# Fitting a minibinder to a HypC-family chaperone

This site mixes exposed hydrophobic side chains with polar side chains and backbone groups. A binder must cover the oily surface without leaving the polar groups buried and short of hydrogen-bond partners. The target is a HypC/HybG/HupF family hydrogenase formation chaperone from the Parcubacteria group, and the binder has 81 residues.

Target sequence: MCISIPYKIIEVAEKTVKAEAGGEIKTLKLDVIEDQLMVGDFVLVQNDYAVTKISSKQADELIKLFG

Starting binder: SRAEKMRKLLKDIFKNIARNKGKKKDGAEEKIEKAKNLFKKDPRAGLFLLFDYAVDGYGEVAAEVVDQVSDEQLEKIPASS

Predicted complex (target, then binder):
């Protein structure tokens, strides 16, 4: 178990994306997410999976809660 | 209000996770009571338990807990600003 703070998409590939939070970069699998992701989008992450897309406003509010 | 804003935020997020991870409901009553009791003791720990529920496929159960906890309990979740 471990959901993380929101990650920002910095690179989109065919089956994965790269995302960044707090200076950490992760390569994320897209197996469970139905939304199409673009650079600049925010996602919640569990392990190596993008779990759901969230808005920038939601990301800001979650950072306040986790932070 | 802060509580209403927090409730909407968390419910929206847990339901979005449920769309991707599943909408399991087995043992829902037991999970809800466990989470509500944890919220009384430690609202931040309660919040993290709800995220654990959601990523395990119980996001709608987590959203139900958000509906059942009081406004006072939601406002006790610390803000980091």
């Amino acid at each position: 178990m471990c959901i993380s703070i929101p990650y920002k998409i910095i690179e989109v590939a065919e089956k994965t994306v790269k995302a960044e939070a707090g200076g950490e970069i992760k390569t994320l699998k897209l197996d469970v997410i139905e939304d199409q992701l673009m650079v600049g989008d925010f996602v919640l992450v569990q392990n190596d999976y993008a779990v759901t897309k969230i808005s920038s406003k939601q990301a800001d509010e979650l950072i306040k809660l986790f932070g | 209000s802060r509580a209403e804003k927090m409730r909407k935020l968390l419910k929206d997020i847990f339901k979005n996770i449920a769309r991707n991870k599943g909408k399991k409901k087995d043992g829902a009553e037991e999970k809800i009571e466990k989470a509500k009791n944890l919220f009384k003791k430690d609202p931040r720990a309660g919040l993290f338990l709800l995220f654990d529920y959601a990523v395990d496929g119980y996001g709608e159960v987590a959203a139900e807990v958000v509906d059942q906890v009081s406004d006072e309990q939601l406002e006790k979740i610390p803000a980091s600003s």

All structures and binding changes here are computed predictions, with no measurement to confirm them.

At the start, binder helix 1 runs from target L65 past L62 to V51, while helix 3 meets target I3, Q46, L65 and F66. Mutations always refer to the binder. Each step modifies the working design, the best so far, which is initially the starting binder.

## Step 1: I13Y/F48I

What happens when helix 1 gains an aromatic ring and helix 3 gives one up?

Result: Predicted binding is much weaker, and the pair is dropped. Binder I13 originally rests against target L62, and F48 against target F66. The variant has no reliable pose, so crowding by tyrosine and loss of aromatic packing are only possible explanations.

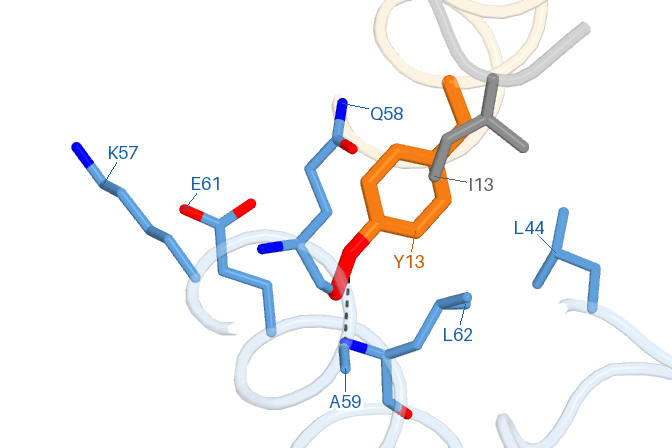
I13Y near target L44, Q58 and L62, with the old side chain gray, the new one orange and target residues blue. In every panel, a dashed line is a polar contact in that particular model; the text goes by what most predictions agree on, which may be fewer bonds.

## Step 2: L9R/A79G

How does the binder fare with arginine in helix 1 and glycine in its tail?

Result: The pair is expected to reduce affinity sharply and is set aside. Binder L9 lies against target Q58 and E61, while A79 only grazes target K64. Arginine could in principle pair with E61, but no dependable pose emerges to support that idea.

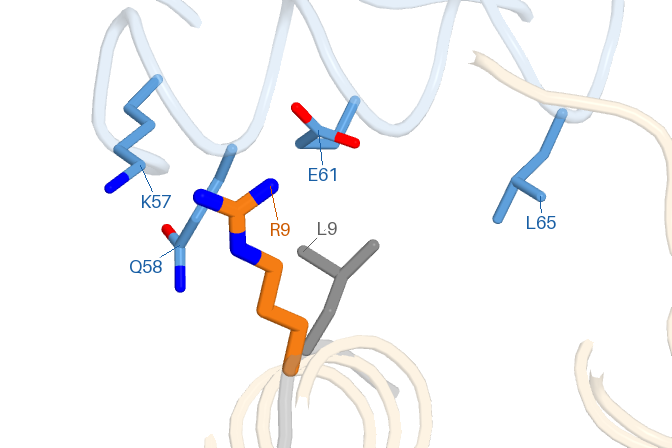
L9R, overlaid on the earlier pose, near target Q58, E61 and L65.

## Step 3: N16H/P78E

What follows from histidine in helix 1 and glutamate in the tail?

Result: Predicted binding is weaker, so neither mutation stays. Both original residues make marginal contact. H16 now hydrogen-bonds to the target K53 backbone and leans on I54, and E78 meets target L65. However, binder I17 and N20 lose their contacts with target V51, which may outweigh the gains.

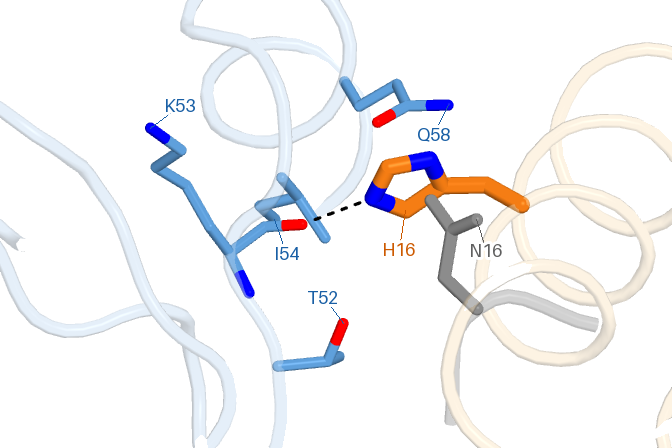
N16H beside target K53, I54 and Q58.

## Step 4: D52H/A79G

What if histidine replaces an acid in helix 3, alongside the tail glycine?

Result: This combination is expected to reduce affinity and is not kept. H52 settles against target M1, which D52 only brushes, and G79 stays at the fringe of target K64. Binder N20 also gains a hydrogen bond to target T52. These contacts do not explain the decline.

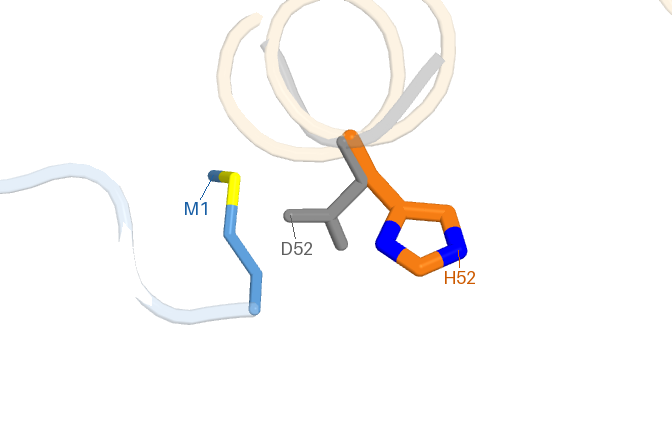
D52H beside target M1.

## Step 5: L47F/V55Q

How does helix 3 respond to an added ring and an amide?

Result: Predicted binding is far weaker, leaving the working design unchanged. Binder L47 normally contacts target L65, and V55 contacts target Q46. Both replacements are larger and may crowd the interface, though the variant cannot be placed with confidence.

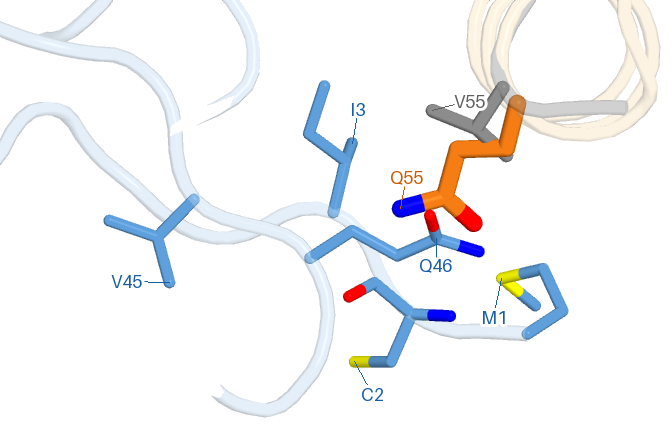
V55Q, overlaid on the earlier pose, near target I3 and Q46.

## Step 6: D52N

What does removing one charge do when the shape stays similar?

Result: The mutation is expected to reduce affinity, so D52 remains. The aspartate hardly reaches target M1, and the variant has no trustworthy pose. The contacts leave the cause open.

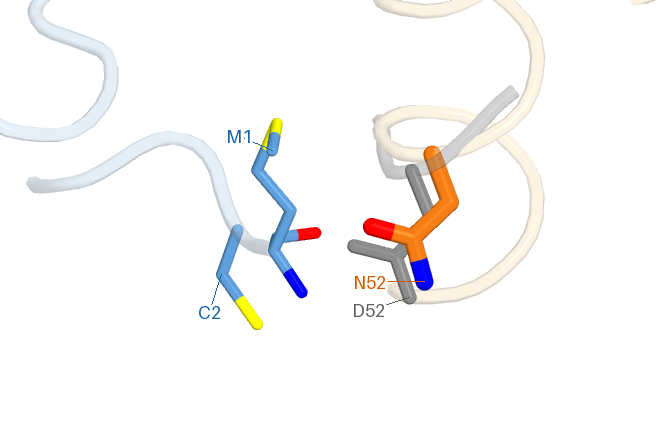
D52N near target M1 and C2.

## Step 7: L47M/S80P

What comes of a flexible methionine in helix 3 and a rigid proline in the tail?

Result: Predicted binding is much weaker, and both are discarded. Binder L47 sits against target L65, while S80 hydrogen-bonds to the backbone of target I63 and K64. Proline lacks serine's hydroxyl and backbone NH, but with two mutations and an uncertain pose, the loss cannot be assigned to it.

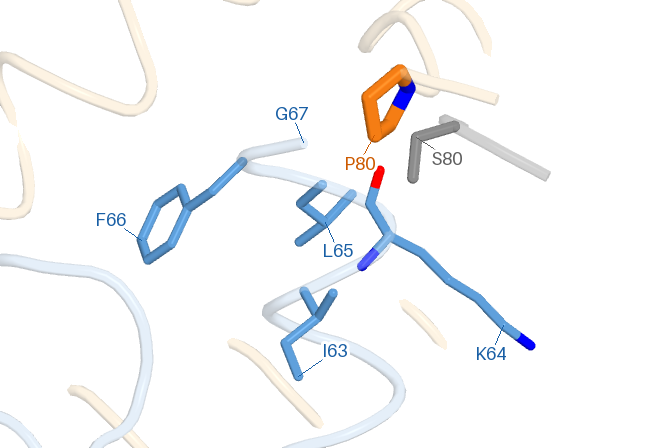
S80P, overlaid on the earlier pose, near target I63, K64 and G67.

## Step 8: L10N

What happens when a leucine at the edge of the interface becomes polar?

Result: This is expected to reduce affinity greatly, and L10 stays. The leucine only skims target L65, and the variant yields no reliable pose. L10 may support the binder's own fold, since asparagine is less suited to both hydrophobic packing and helices.

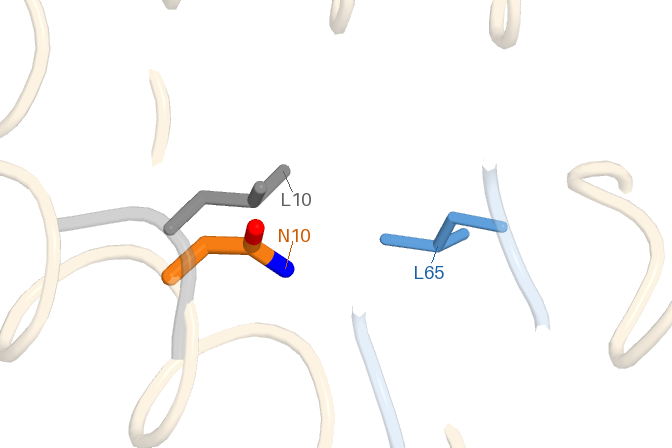
L10N near target L65.

## Step 9: I13E

How does the site respond to an acid in the middle of helix 1?

Result: Predicted binding is far weaker, so I13 is retained. Isoleucine covers target L62. Although the variant's placement is uncertain, a likely reason is the cost of stripping water from a charge to set it against leucine.

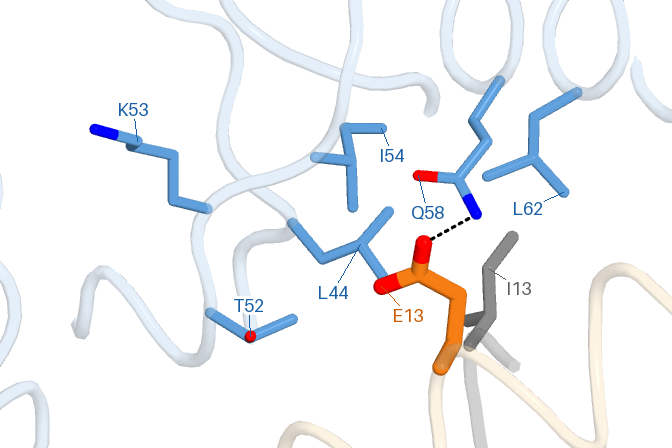
I13E near target L44, I54 and L62.

## Step 10: D12E/L47Q

What is the effect of lengthening an acid and exchanging leucine for glutamine?

Result: The pair is expected to reduce affinity and is dropped. E12, like D12, only grazes target Q58. Q47 gives up leucine's packing on target L65 for faint contact with S4 and F66. The binder shifts, gaining contacts near its N terminus while I13 leaves target L62 and I17 and N20 leave target V51. Those losses may explain the outcome.

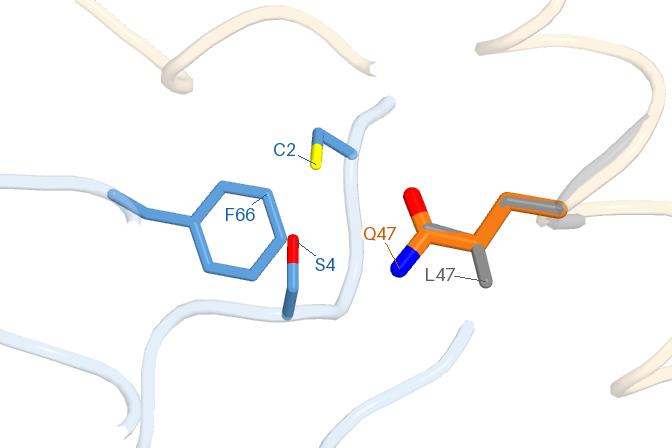
L47Q near target C2, S4 and F66, with the old binder overlaid on the new pose.

## Step 11: V55I

What difference does one extra carbon make in helix 3?

Result: Predicted binding is weaker, and the mutation is not kept. I55 preserves valine's contact with target Q46 and adds one with I3. The added contact does not account for the decline, but space here may be limited.

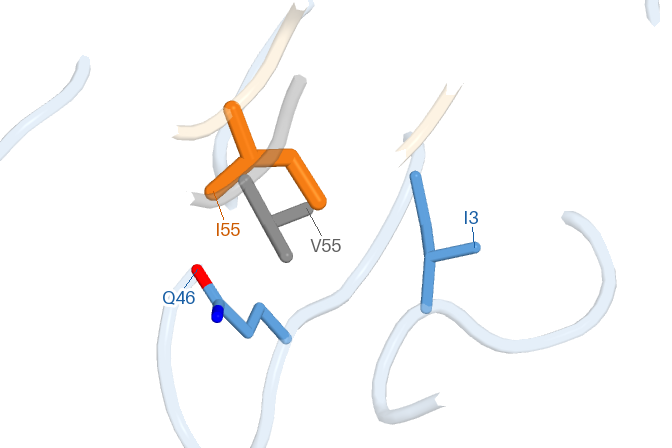
V55I beside target I3 and Q46.

## Step 12: L9Y

What happens when tyrosine replaces a contacting leucine in helix 1?

Result: The swap is expected to reduce affinity substantially, so L9 remains. Leucine fits against target Q58 and E61, whereas the variant has no dependable pose. The broad, rigid ring may be too large for that space.

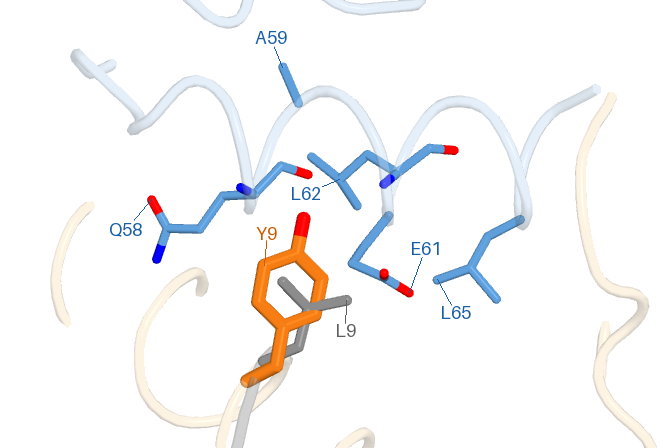
L9Y, overlaid on the earlier pose, near target Q58, E61 and L62.

## Step 13: F48I/S80P

How do isoleucine in helix 3 and proline in the tail behave together?

Result: Predicted binding is weaker, and the starting binder remains the working design. I48 contacts target M1 in place of F66, and P80 has no stable target contact to replace serine's hydrogen bonds. Binder F51 also leaves target F66. Binder I77 now reaches that ring, but may be a poor substitute for two aromatic partners.

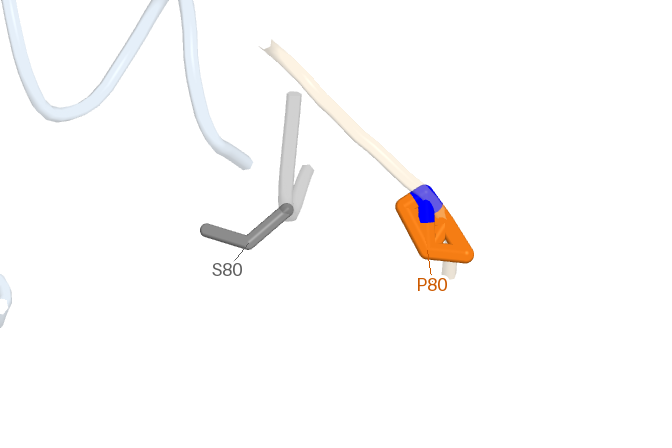
S80P, with the old binder overlaid on the new pose and no target residue close enough to draw.

## Step 14: L47I/V55G

What if helix 3 has one side chain reshaped and another removed?

Result: Predicted binding is stronger, and this becomes the working design. Where valine pressed against target Q46, the G55 backbone now hydrogen-bonds to it. I47 touches target L65 more lightly than leucine did. Binder I17 gains target I3, while S80 loses its backbone-to-backbone bond with target K64. Glycine usually costs helix stability but may allow a closer approach here, although neither mutation is tested alone.

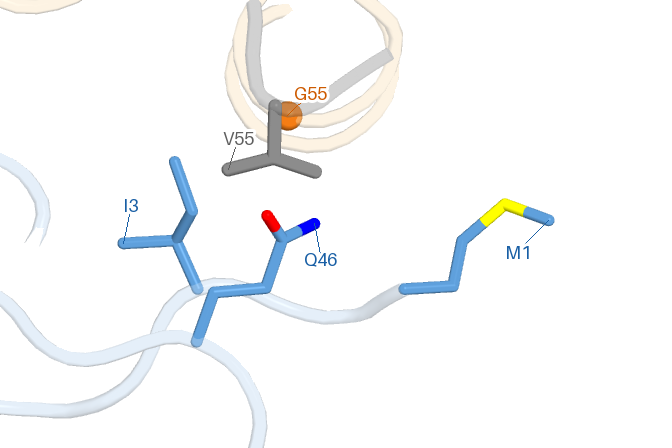
V55G near target M1, I3 and Q46.

## Step 15: R19Y/A54N

What follows when arginine becomes aromatic and alanine becomes an amide?

Result: The pair is expected to reduce affinity sharply and is set aside. In the working design, R19 forms a salt bridge with target D35, and A54 brushes target I3. Tyrosine cannot keep that bridge, and asparagine may crowd its neighbours. With no reliable pose for the pair, the cause remains unresolved.

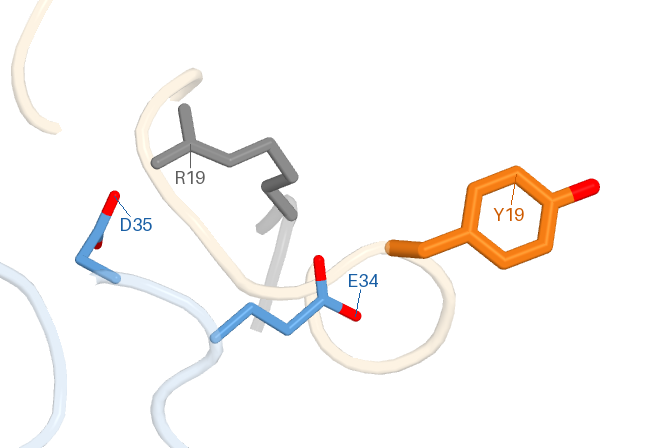
R19Y, overlaid on the earlier pose, near target E34 and D35.

## Step 16: L10N

How does this mutation behave with L47I/V55G in place?

Result: Predicted binding is again much weaker, and L10 is retained. Leucine skims target L65, and asparagine lightly touches both L62 and L65. Binder I13 gains target Q58, while I17 loses target I3. Such modest changes suggest an indirect cause, perhaps poorer support for helix 1.

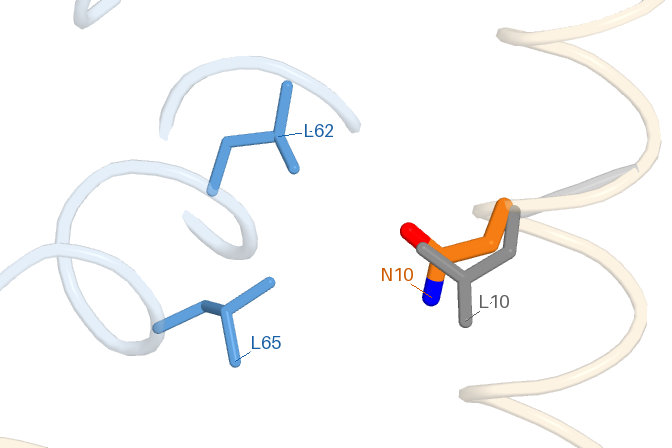
L10N near target L62 and L65.

## Step 17: N16Q

What does lengthening an amide side chain by one carbon do?

Result: The mutation is expected to enhance affinity and joins the working design. N16 scarcely reaches target T52 and K53, whereas Q16 hydrogen-bonds to both the K53 backbone and Q58. Histidine in step 3 makes only the first bond, so glutamine's reach and paired donor and acceptor may suit this spot better.

Binder I13 gains target Q58, and I17 trades target T52 for L44. The salt bridge from binder R19 to target D35 disappears, suggesting that it is dispensable.

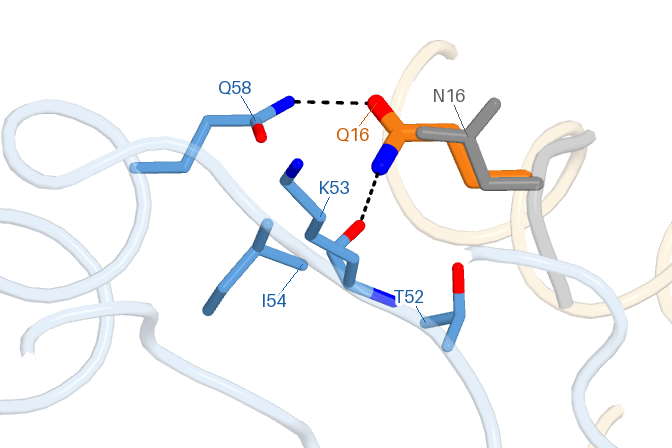
N16Q beside target T52, K53 and Q58.

## Step 18: I77L

What happens when the branch point moves in a tail side chain?

Result: Predicted binding is stronger, and the mutation is kept. L77 rests on target L65 as isoleucine did, and binder P78 now packs there too. Leucine's shape may let the tail settle more snugly.

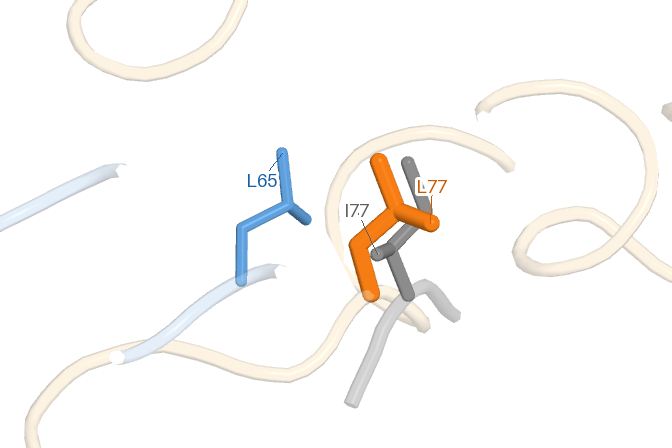
I77L beside target L65.

## The final design: N16Q/L47I/V55G/I77L

The best design overall carries these four mutations. Its predicted binding is far stronger than the starting binder's, and its interface is modelled with confidence.

Final binder: SRAEKMRKLLKDIFKQIARNKGKKKDGAEEKIEKAKNLFKKDPRAGIFLLFDYAGDGYGEVAAEVVDQVSDEQLEKLPASS

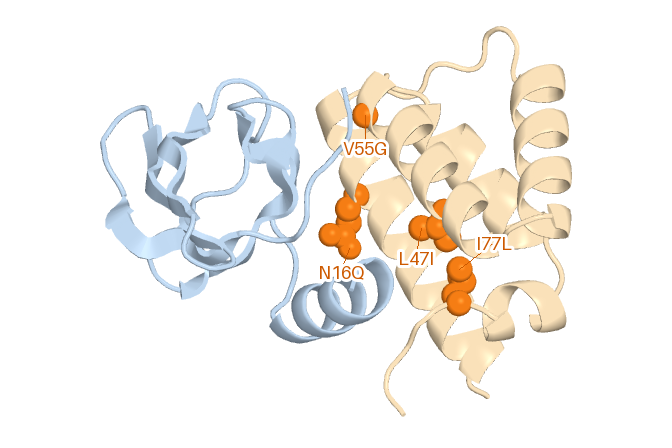
The final complex, with the target pale blue, the binder pale orange and side chains that differ from the start as orange spheres.

## What this target wants from a binder

The predictions favor hydrophobic cover for the target's C-terminal helix. Binder M6, I47, L77 and P78 gather around target L65, I13 covers target L62, and aromatic F48 and F51 meet target F66. Binder L9 lies along target Q58 and E61, while I17 covers target I3, L44 and V51. Leucine is also preferred at binder position 10, despite little direct contact.

Around this packing, they favor well-placed hydrogen bonds: binder Q16 to target Q58 and the K53 backbone, N20 to the target V51 backbone, and R44 to the backbone of target L65 and F66. Target Q46 pairs with binder K21 and the backbone of G55, a glycine favored in combination with I47.

They argue against charge at binder position 13, tyrosine at 9, asparagine at 10 or 52, and side chains larger than valine at 55. Arginine at 9, isoleucine at 48, proline at 80, and phenylalanine, methionine or glutamine at 47 also warrant caution, although each appears only alongside another mutation.